Editing a minibinder against a bacterial HepT-like domain-containing protein

The target, a bacterial HepT-like domain-containing protein or one domain of it: MTGQQLKEYCEAEFENIDTVVSDLFSVVKDDASEYSTPELAAIATFLHNIYNGFENILKRVLISEKIEIKNTPTWHKDMLKSCFEKGIIDDRLYNTLSEYLAFRHFFVHAYSFNLDWNVLKPLVNNIKDTLKMFKSSTIRYL

The starting binder, a helical miniprotein of 64 residues: QLTRKERIIKAAREFLDIQEDELEKRLAELEKDKESSEEEIKFIRELLKLIREFYKFFEEEEKQ

Predicted structure:
């Protein structure tokens, strides 16, 4: 992958991530303590899609840095750890992204229609700051 | 431009798509593995049935 191909891919992915963040906050209500099941499903899906966008960018950064990505059952966790060990993301961002990965694992493997705003709320509240940190950490590789 | 309701419906449908896809992958893995639990296979099949019933309610509500 050339440096120009990496930049073009990541810019498109960031545009997609920005769109999903906008959609998330079009659904989130400032003072709401409760959401309907469809609203919770939508919020969870937006968070899942934002996190997938983060991973898509990190995978391409790792490839461009010639760092091996093994296709194993634990590859999501291994990819984040590689990014941290190689200095692509710092300790704070690694810990925050690990929270979204734990949510993604719960989202896809818990088979849960028992969505809970108390679980989603901290993820929603932190997503804008997380995106800002993510952009700051990855920009130097693009 | 999508309204808030339309965004919620679209994303909630995508939620169900994601859950169905992951359940189908897990089921395929379990069916290939002789050591897998028959109870887990049955449980996943029941969840897939419930998801498909949700799709029917979603399609009927969207026509309103």
């Amino acid at each position: 992958m050339t440096g120009q191909q990496l930049k073009e891919y990541c810019e498109a992915e960031f545009e997609n991530i920005d769109t999903v963040v906008s959609d998330l906050f079009s659904v989130v209500k400032d003072d709401a303590s409760e959401y309907s099941t469809p609203e919770l499903a939508a919020i969870a899906t937006f968070l899942h899609n934002i996190y997938n966008g983060f991973e898509n960018i990190l995978k391409r950064v790792l490839i461009s840095e010639k760092i091996e990505i093994k296709n194993t059952p634990t590859w999501h966790k291994d990819m984040l750890k590689s990014c941290f060990e190689k200095g692509i993301i710092d300790d704070r961002l690694y810990n925050t992204l690990s929270e979204y990965l734990a949510f993604r694992h719960f989202f896809v493997h818990a088979y849960s229609f028992n969505l809970d705003w108390n679980v989603l709320k901290p993820l929603v509240n932190n997503i804008k700051d997380t995106l800002k940190m993510f952009k700051s950490s990855t920009i130097r590789y693009l | 431009q999508l309204t808030r309701k339309e965004r919620i419906i679209k994303a909630a449908r995508e939620f169900l798509d994601i859950q169905e896809d992951e359940l189908e992958k897990r089921l395929a893995e379990l069916e290939k593995d002789k050591e897998s639990s028959e109870e887990e296979i049955k449980f996943i099949r029941e969840l897939l049935k419930l998801i498909r019933e949700f799709y029917k309610f979603f399609e009927e509500e969207e026509k309103q």

The site on the target runs from a partly acidic patch (Asp23, Ser26, Val27, Glu39), along a helix bearing Pro38, Ala41, Ala42, Thr45, Phe46 and Asn49, to a hydrophobic cluster (Phe107, Val108, Tyr111, Phe113, Leu115). The binder's first helix lies across this surface, and its second reaches the cluster.

All structures and binding effects here are computed, not measured. Each step edits the best design so far, initially the starting binder.

Step 1. Binder Ile18 rests against target His48 and Phe107, and binder Ile51 against target Phe113. Would a variant with I18N and I51L be preferred over the starting design for engaging the target? Prediction: No, the starting design is expected to bind far better and stays. The variant cannot be placed reliably on the target. A polar asparagine probably suits the aromatic surface poorly, though the leucine may share the blame.

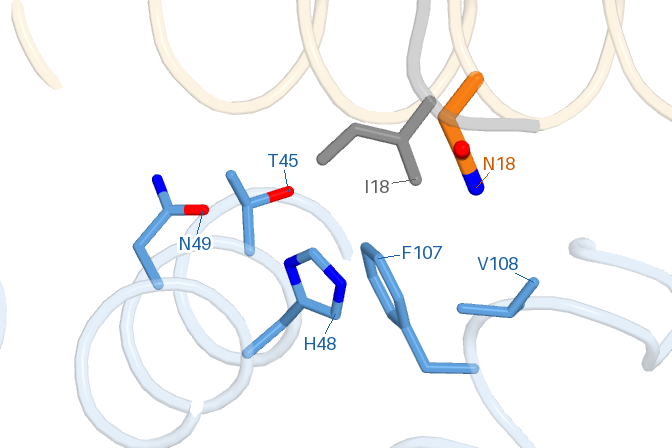
I18N near target His48 and Phe107, with the old side chain gray, the new one orange and target residues blue. Here and below, any dashes link polar atoms that lie close in one sampled model; the discussion ignores those that don't recur across predictions.

Step 2. Binder Glu22 touches target Val108, while binder Arg26 has no lasting contact. I need a binder at least as good as the best design so far; does E22L with R26K clear that bar? Prediction: Yes, it roughly matches it, but is not adopted. Leu22 still meets target Val108, Lys26 grazes target Tyr111, and binder Gln19 now reaches target Phe113. These small additions apparently count for little.

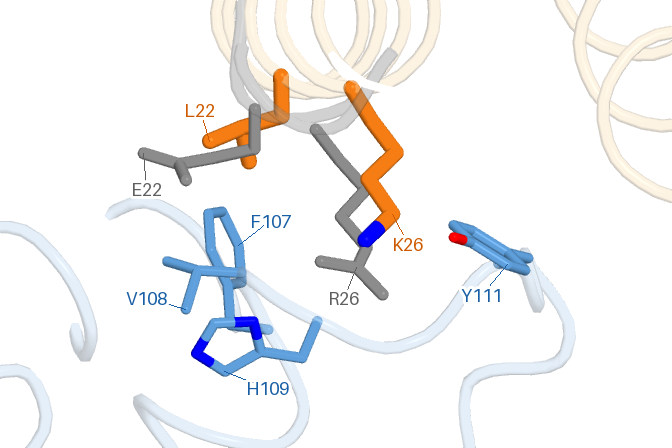
E22L and R26K near target Val108 and Tyr111.

Step 3. Binder Arg4 forms a salt bridge with target Glu39 and hydrogen-bonds to the target backbone at Ser26 and Val27. Binder Phe15 nestles among target Ala41, Phe107, Phe113 and Leu115. What would you expect R4Q and F15N to do to binding strength? Prediction: Probably weaken it greatly, so both are dropped. No dependable binding arrangement emerges. Losing either the charge or the large hydrophobic ring could explain this.

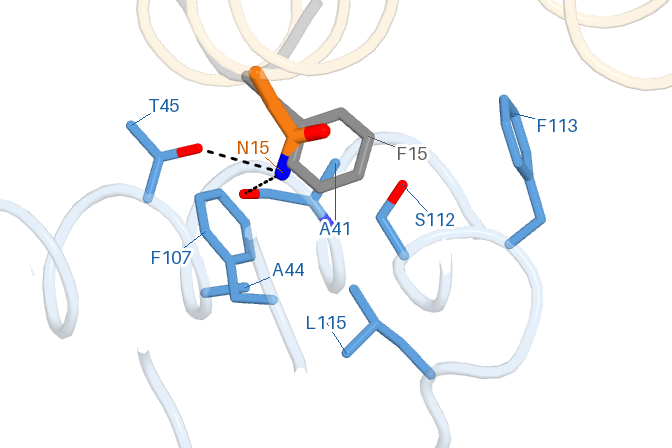
F15N among target Ala41, Phe107, Phe113 and Leu115.

Step 4. Binder Gln19 hydrogen-bonds to the backbone of target Phe107, and binder Phe54 makes no consistent contact. Does a variant with Q19M and F54V bind less or more avidly than the best design so far? Prediction: About equally avidly, and neither edit is kept. Met19 only brushes target Phe107 and Ala110, while binder Glu40 gains a hydrogen bond to target Tyr111. The glutamine's bond seems dispensable, or else is compensated.

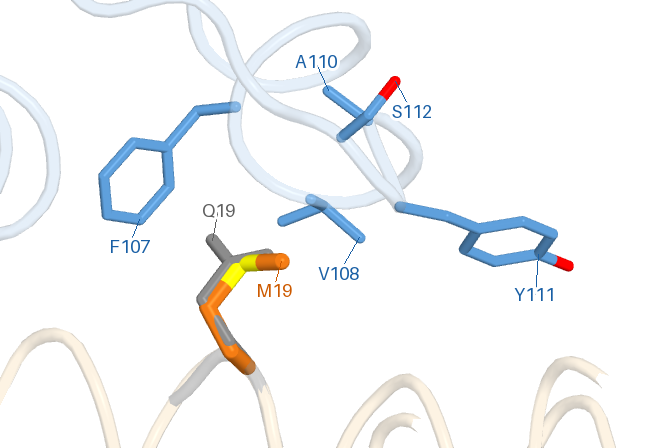
Q19M beside target Phe107 and Ala110.

Step 5. Binder Ile8 lies against target Val27, Pro38 and Glu39, and binder Ala12 touches the same proline. Would I8S and A12F disrupt binding? Prediction: Yes, severely, and both are discarded. The variant has no trustworthy position on the target. Serine may give up needed hydrophobic packing, and phenylalanine may crowd a space that fits alanine.

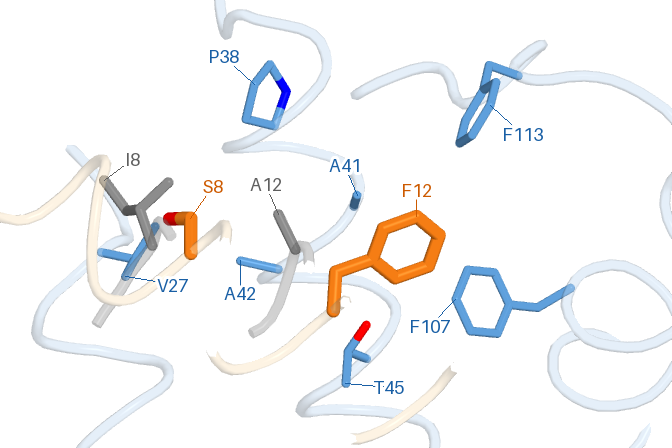
I8S and A12F near target Val27, Pro38 and Ala41.

Step 6. Binder Ile8 covers target Val27, Pro38 and Glu39, and binder Glu22 meets target Val108. Would a variant with I8V and E22L be preferred over the best design so far? Prediction: Yes, it is modelled to bind better, and both edits carry forward. Each new residue keeps its predecessor's partners, and binder Gln19 picks up target Phe113. Since E22L changes little in step 2, a better fit of the smaller valine is plausible, although neither edit is tested alone.

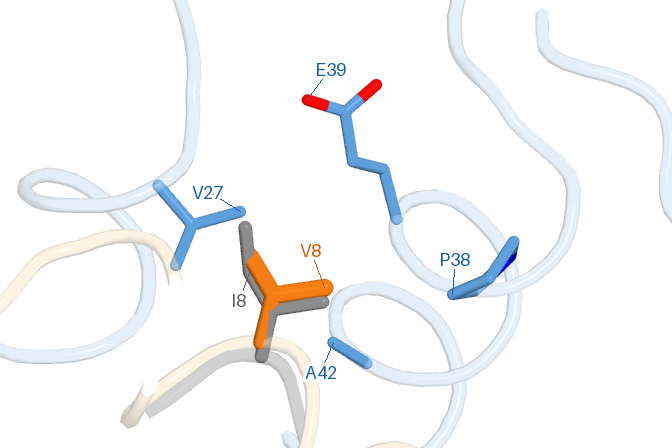
I8V against target Val27, Pro38 and Glu39.

Step 7. Binder Arg4 pairs with target Glu39 and hydrogen-bonds to the target backbone at Val27, while binder Phe58, on the second helix, touches target Pro38. Is a variant with R4K and F58L at least as good as the best design so far? Prediction: No, it falls short and is set aside. Lys4 merely touches target Val27. Leu58 retains target Pro38, and binder Phe54 and Phe57 reach target Thr37 and Pro38, respectively. The likely cost is the lost salt bridge and hydrogen bond, which arginine's forked tip can make together.

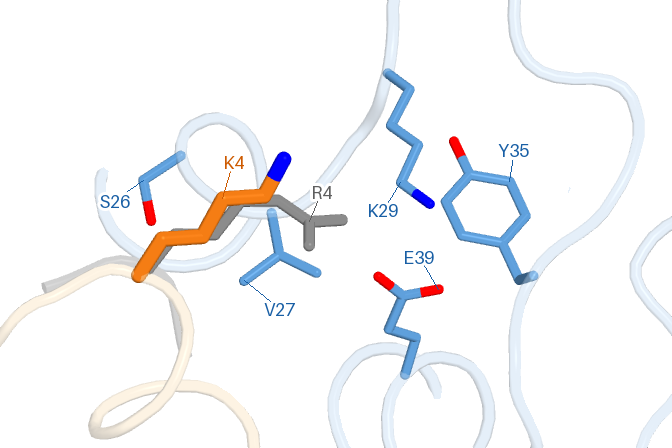
R4K near target Val27, Lys29 and Glu39.

Step 8. Binder Ile18 leans on target Phe107; binder Gln19 bonds to that residue's backbone and touches target Phe113. What, if anything, would I18F and Q19H do to binding strength? Prediction: Probably next to nothing, so the design stays unchanged. Phe18 spans target Phe107 and Val108, and His19 preserves the glutamine's contacts while also packing against target Phe107. This region seems to accept rings without rewarding them.

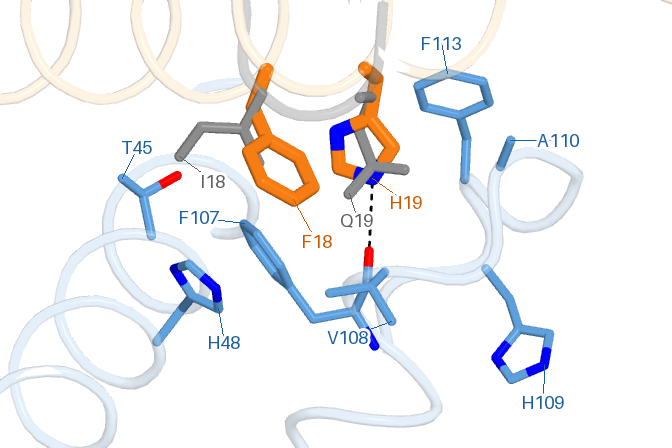
I18F and Q19H near target Phe107, Val108 and Phe113.

Step 9. Binder Ile18 contacts target Phe107, whereas binder Glu24 has no regular partner. Would a variant with I18F and E24K bind less or more avidly? Prediction: Less avidly, and it is not kept. Phe18 again meets target Phe107 and Val108, and Lys24 finds no partner, but binder Leu47 loses target Tyr111. Comparison with step 8 casts suspicion on the charge reversal, though the contacts do not show how it would act.

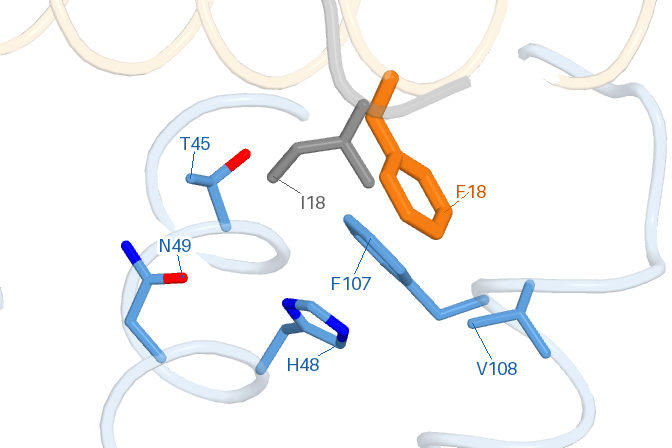
I18F beside target His48, Phe107 and Val108.

Step 10. Binder Ala11 sits against target Ala42 and Phe46, with a backbone hydrogen bond to target Thr45. Binder Leu47 touches target Tyr111. Would A11I and L47W disrupt binding? Prediction: Yes, badly, and both are rejected. With no reliable complex to inspect, crowding by either larger side chain is only a guess.

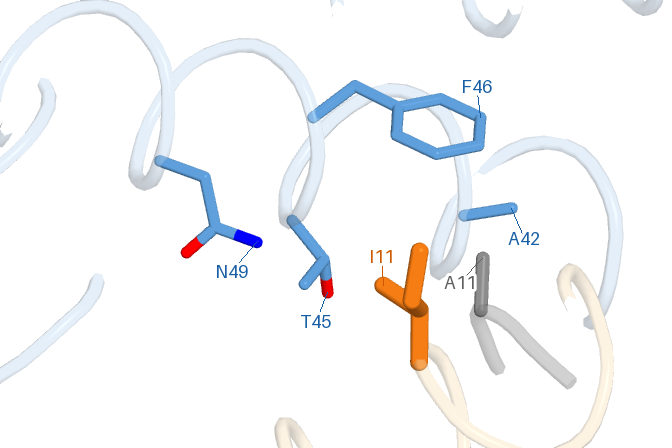
A11I near target Ala42, Thr45 and Phe46.

Step 11. Binder Val8 fits against target Val27, Pro38 and Glu39, and binder Leu23 against target Tyr111. Would a variant with V8L and L23Y be the better choice for engaging the target? Prediction: No, the best design so far is expected to bind far better and remains. The variant's placement is uncertain. Leucine is longer than valine and branches farther out, so it may fit poorly, but the tyrosine could also contribute.

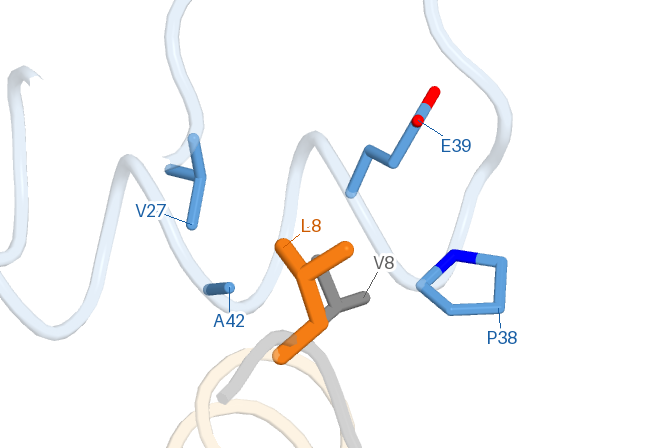
V8L beside target Val27, Pro38 and Glu39.

Step 12. Binder Ala11 faces target Ala42, Thr45 and Phe46, and binder Phe43 rests on target Tyr111. Does A11I with F43G at least equal the best design so far? Prediction: No, it falls far short and is dropped. Ile11 touches the same residues but loses the backbone hydrogen bond, and Gly43 lets go of the tyrosine. Isoleucine may wedge the partners apart, while glycine removes a ring and may loosen the second helix.

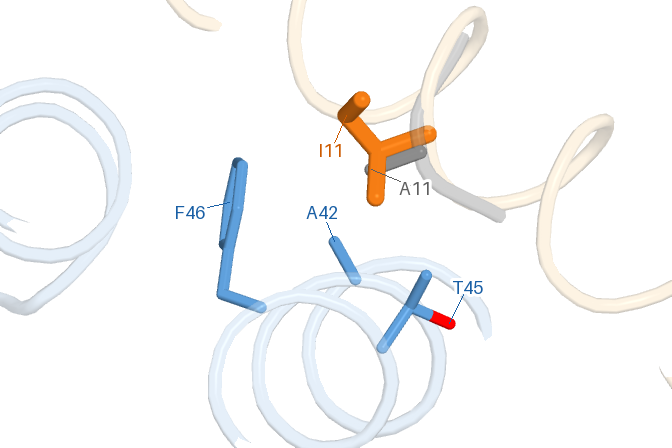
A11I facing target Ala42, Thr45 and Phe46.

Step 13. Binder Leu22 lies on target Val108, and binder Phe43 on target Tyr111. How would you expect L22S and F43W to affect binding strength? Prediction: They probably weaken it, so neither stays. Ser22 still touches target Val108 and adds a hydrogen bond to its backbone, but Trp43 only skims target Tyr111. The new bond apparently cannot repay the poorer hydrophobic packing.

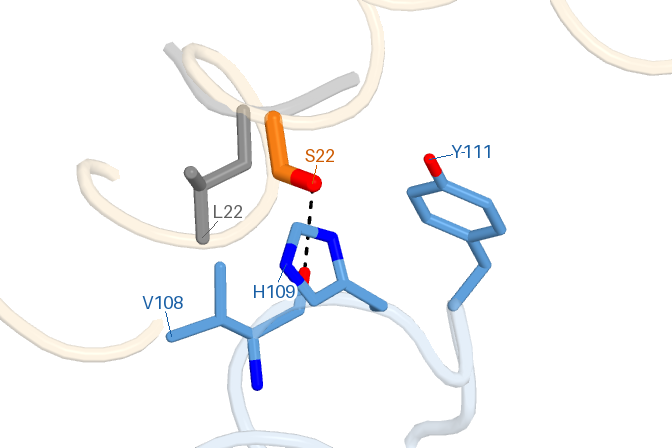
L22S near target Val108, His109 and Tyr111.

Step 14. Binder Ala11 abuts target Ala42 and Phe46, and binder Leu23 meets target Tyr111. Does a variant with A11Y and L23Y bind less or more avidly than the best design so far? Prediction: Less avidly, and it is set aside. Tyr11 keeps the alanine's contacts, including the backbone bond to target Thr45, and hydrogen-bonds to target Asp23. Tyr23 adds a bond to the backbone of target Tyr111. These contacts do not explain the decline; accommodating the bulk may carry a cost.

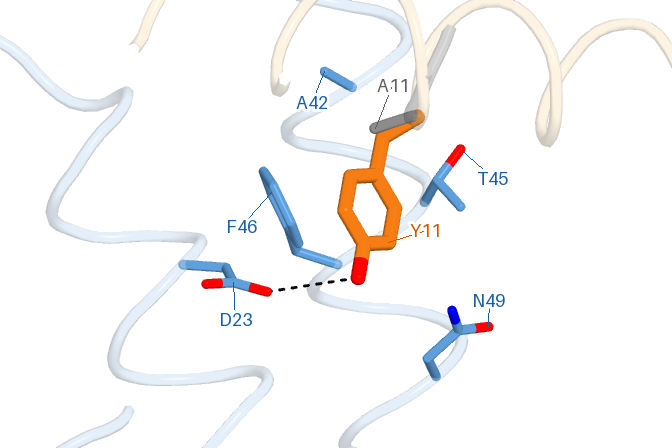
A11Y among target Asp23, Ala42, Thr45 and Phe46.

Step 15. Binder Arg7 makes a salt bridge with target Asp23 and touches target Val27; binder Val8 meets target Val27, Pro38 and Glu39. Would R7Y and V8I disrupt binding? Prediction: Yes, modelled binding weakens, and both are discarded. Ile8 keeps the valine's partners, while Tyr7 lies against target Asp23 and Ser26 without a salt bridge. Losing the charge pair and undoing step 6's valine may both matter.

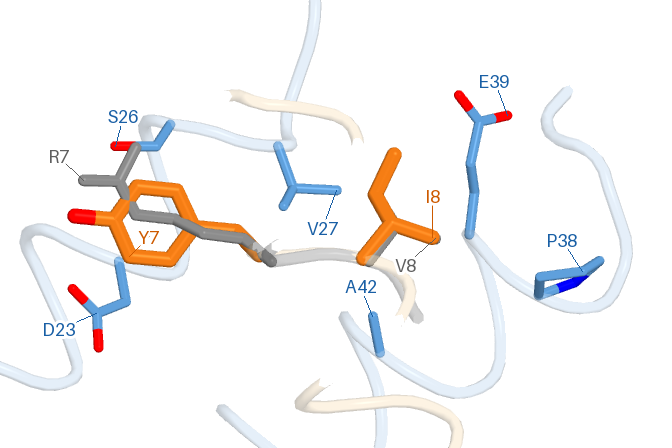
R7Y and V8I near target Asp23, Ser26, Val27 and Pro38.

Step 16. Binder Glu14 touches target Thr45 and hydrogen-bonds to target Asn49. Binder Phe15 sits among target Ala41, Phe107, Phe113 and Leu115. Would a variant with E14N and F15Y be preferred? Prediction: No, the best design so far is computed to bind far better and is retained. No convincing complex emerges. Tyrosine's hydroxyl may be unwelcome in the nonpolar pocket, and the shorter asparagine may not reach the glutamate's partner.

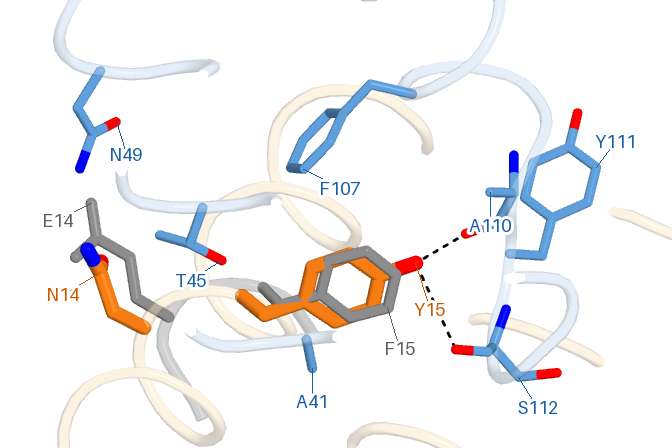
E14N and F15Y near target Ala41, Thr45, Asn49 and Phe107.

Step 17. Binder Arg4 engages target Val27, Lys29 and Glu39, and binder Ala11 adjoins target Ala42, Thr45 and Phe46. Does R4W with A11V meet the standard of the best design so far? Prediction: No, it misses by a wide margin and is rejected. Its binding position is unresolved. Tryptophan cannot form arginine's salt bridge, and valine, like isoleucine, branches next to the backbone, where room may be scarce.

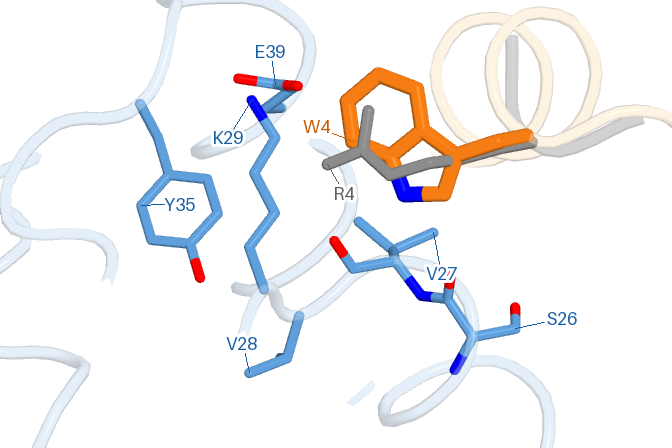
R4W, laid onto the earlier design's pose, near target Val27, Lys29 and Glu39.

Step 18. Binder Arg7 pairs with target Asp23 and touches target Val27, while binder Ile9 has no stable contact. What would you expect R7K and I9F to do to binding strength? Prediction: Probably strengthen it greatly, and both carry forward. Lys7 keeps the salt bridge and hydrogen-bonds to target Ser26, and Phe9 reaches target Pro38. Binder Leu50 gains target Phe113 as binder Gln19 loses it, and binder Phe58 gains target Thr37 and Ala41. The added bond and broader packing plausibly both help, but their shares cannot be separated.

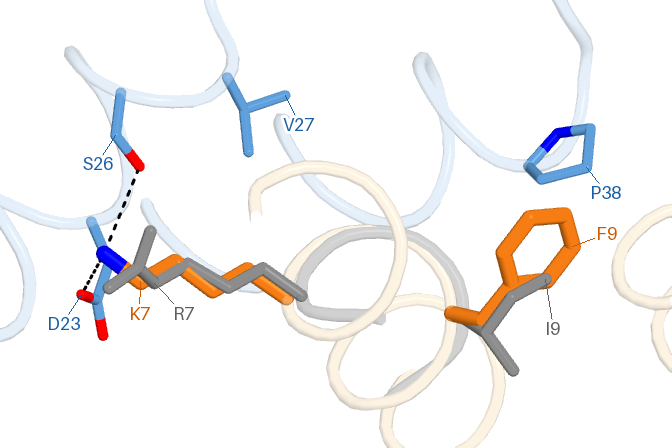
R7K and I9F near target Asp23, Ser26 and Pro38.

Step 19. Binder Gln19 hydrogen-bonds to the backbone of target Phe107, and binder Glu40 has no persistent contact. Would a variant with Q19H and E40A bind less or more avidly than the best design so far? Prediction: About equally avidly, so it is not adopted. His19 keeps the bond and rests against target Phe107 and Tyr111, Ala40 has no partner, and binder Leu50 loses target Phe113. The gains and losses may simply cancel.

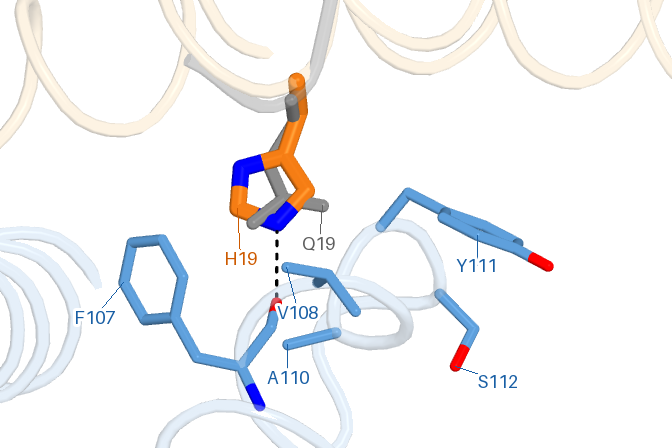
Q19H beside target Phe107 and Tyr111.

The best design overall comes from step 18. It carries R7K, I8V, I9F and E22L, has a confidently modelled interface, and is predicted to bind far better than the start. Its sequence is: QLTRKEKVFKAAREFLDIQEDLLEKRLAELEKDKESSEEEIKFIRELLKLIREFYKFFEEEEKQ

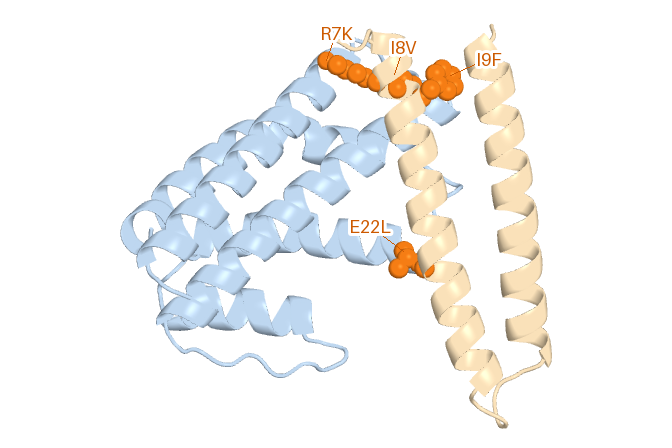
The final complex, with the target pale blue, the binder pale orange and side chains that differ from the start as orange spheres.

What does this target want from a binder? The predictions favor a first helix with positive charges at the acidic patch: arginine at binder position 4 for target Glu39 and the nearby backbone, and lysine at 7 for target Asp23 and Ser26. In the middle they favor close nonpolar packing, with valine at 8 and phenylalanine at 9 around target Pro38, alanines at 11 and 12, and phenylalanine at 15 in the hydrophobic pocket. Glutamate at 14 supplies a hydrogen bond to target Asn49. Hydrophobic side chains at binder positions 18, 22 and 23 cover target Phe107, Val108 and Tyr111, while the second helix adds nonpolar packing from 43, 47, 50, 51, 54 and 58. Position 19 appears tolerant, accepting glutamine, methionine or histidine.

The predictions disfavor designs that replace binder Arg4 or Phe15, lose the charge at 7, put small polar residues at 8, 18 or 22, or place leucine at 8. They also disfavor enlarging 11 or 12, especially with isoleucine or valine at 11, and the substitutions tried at 23, 43 and 47 around target Tyr111. Because the edits come in pairs, each preference for a single position remains an inference.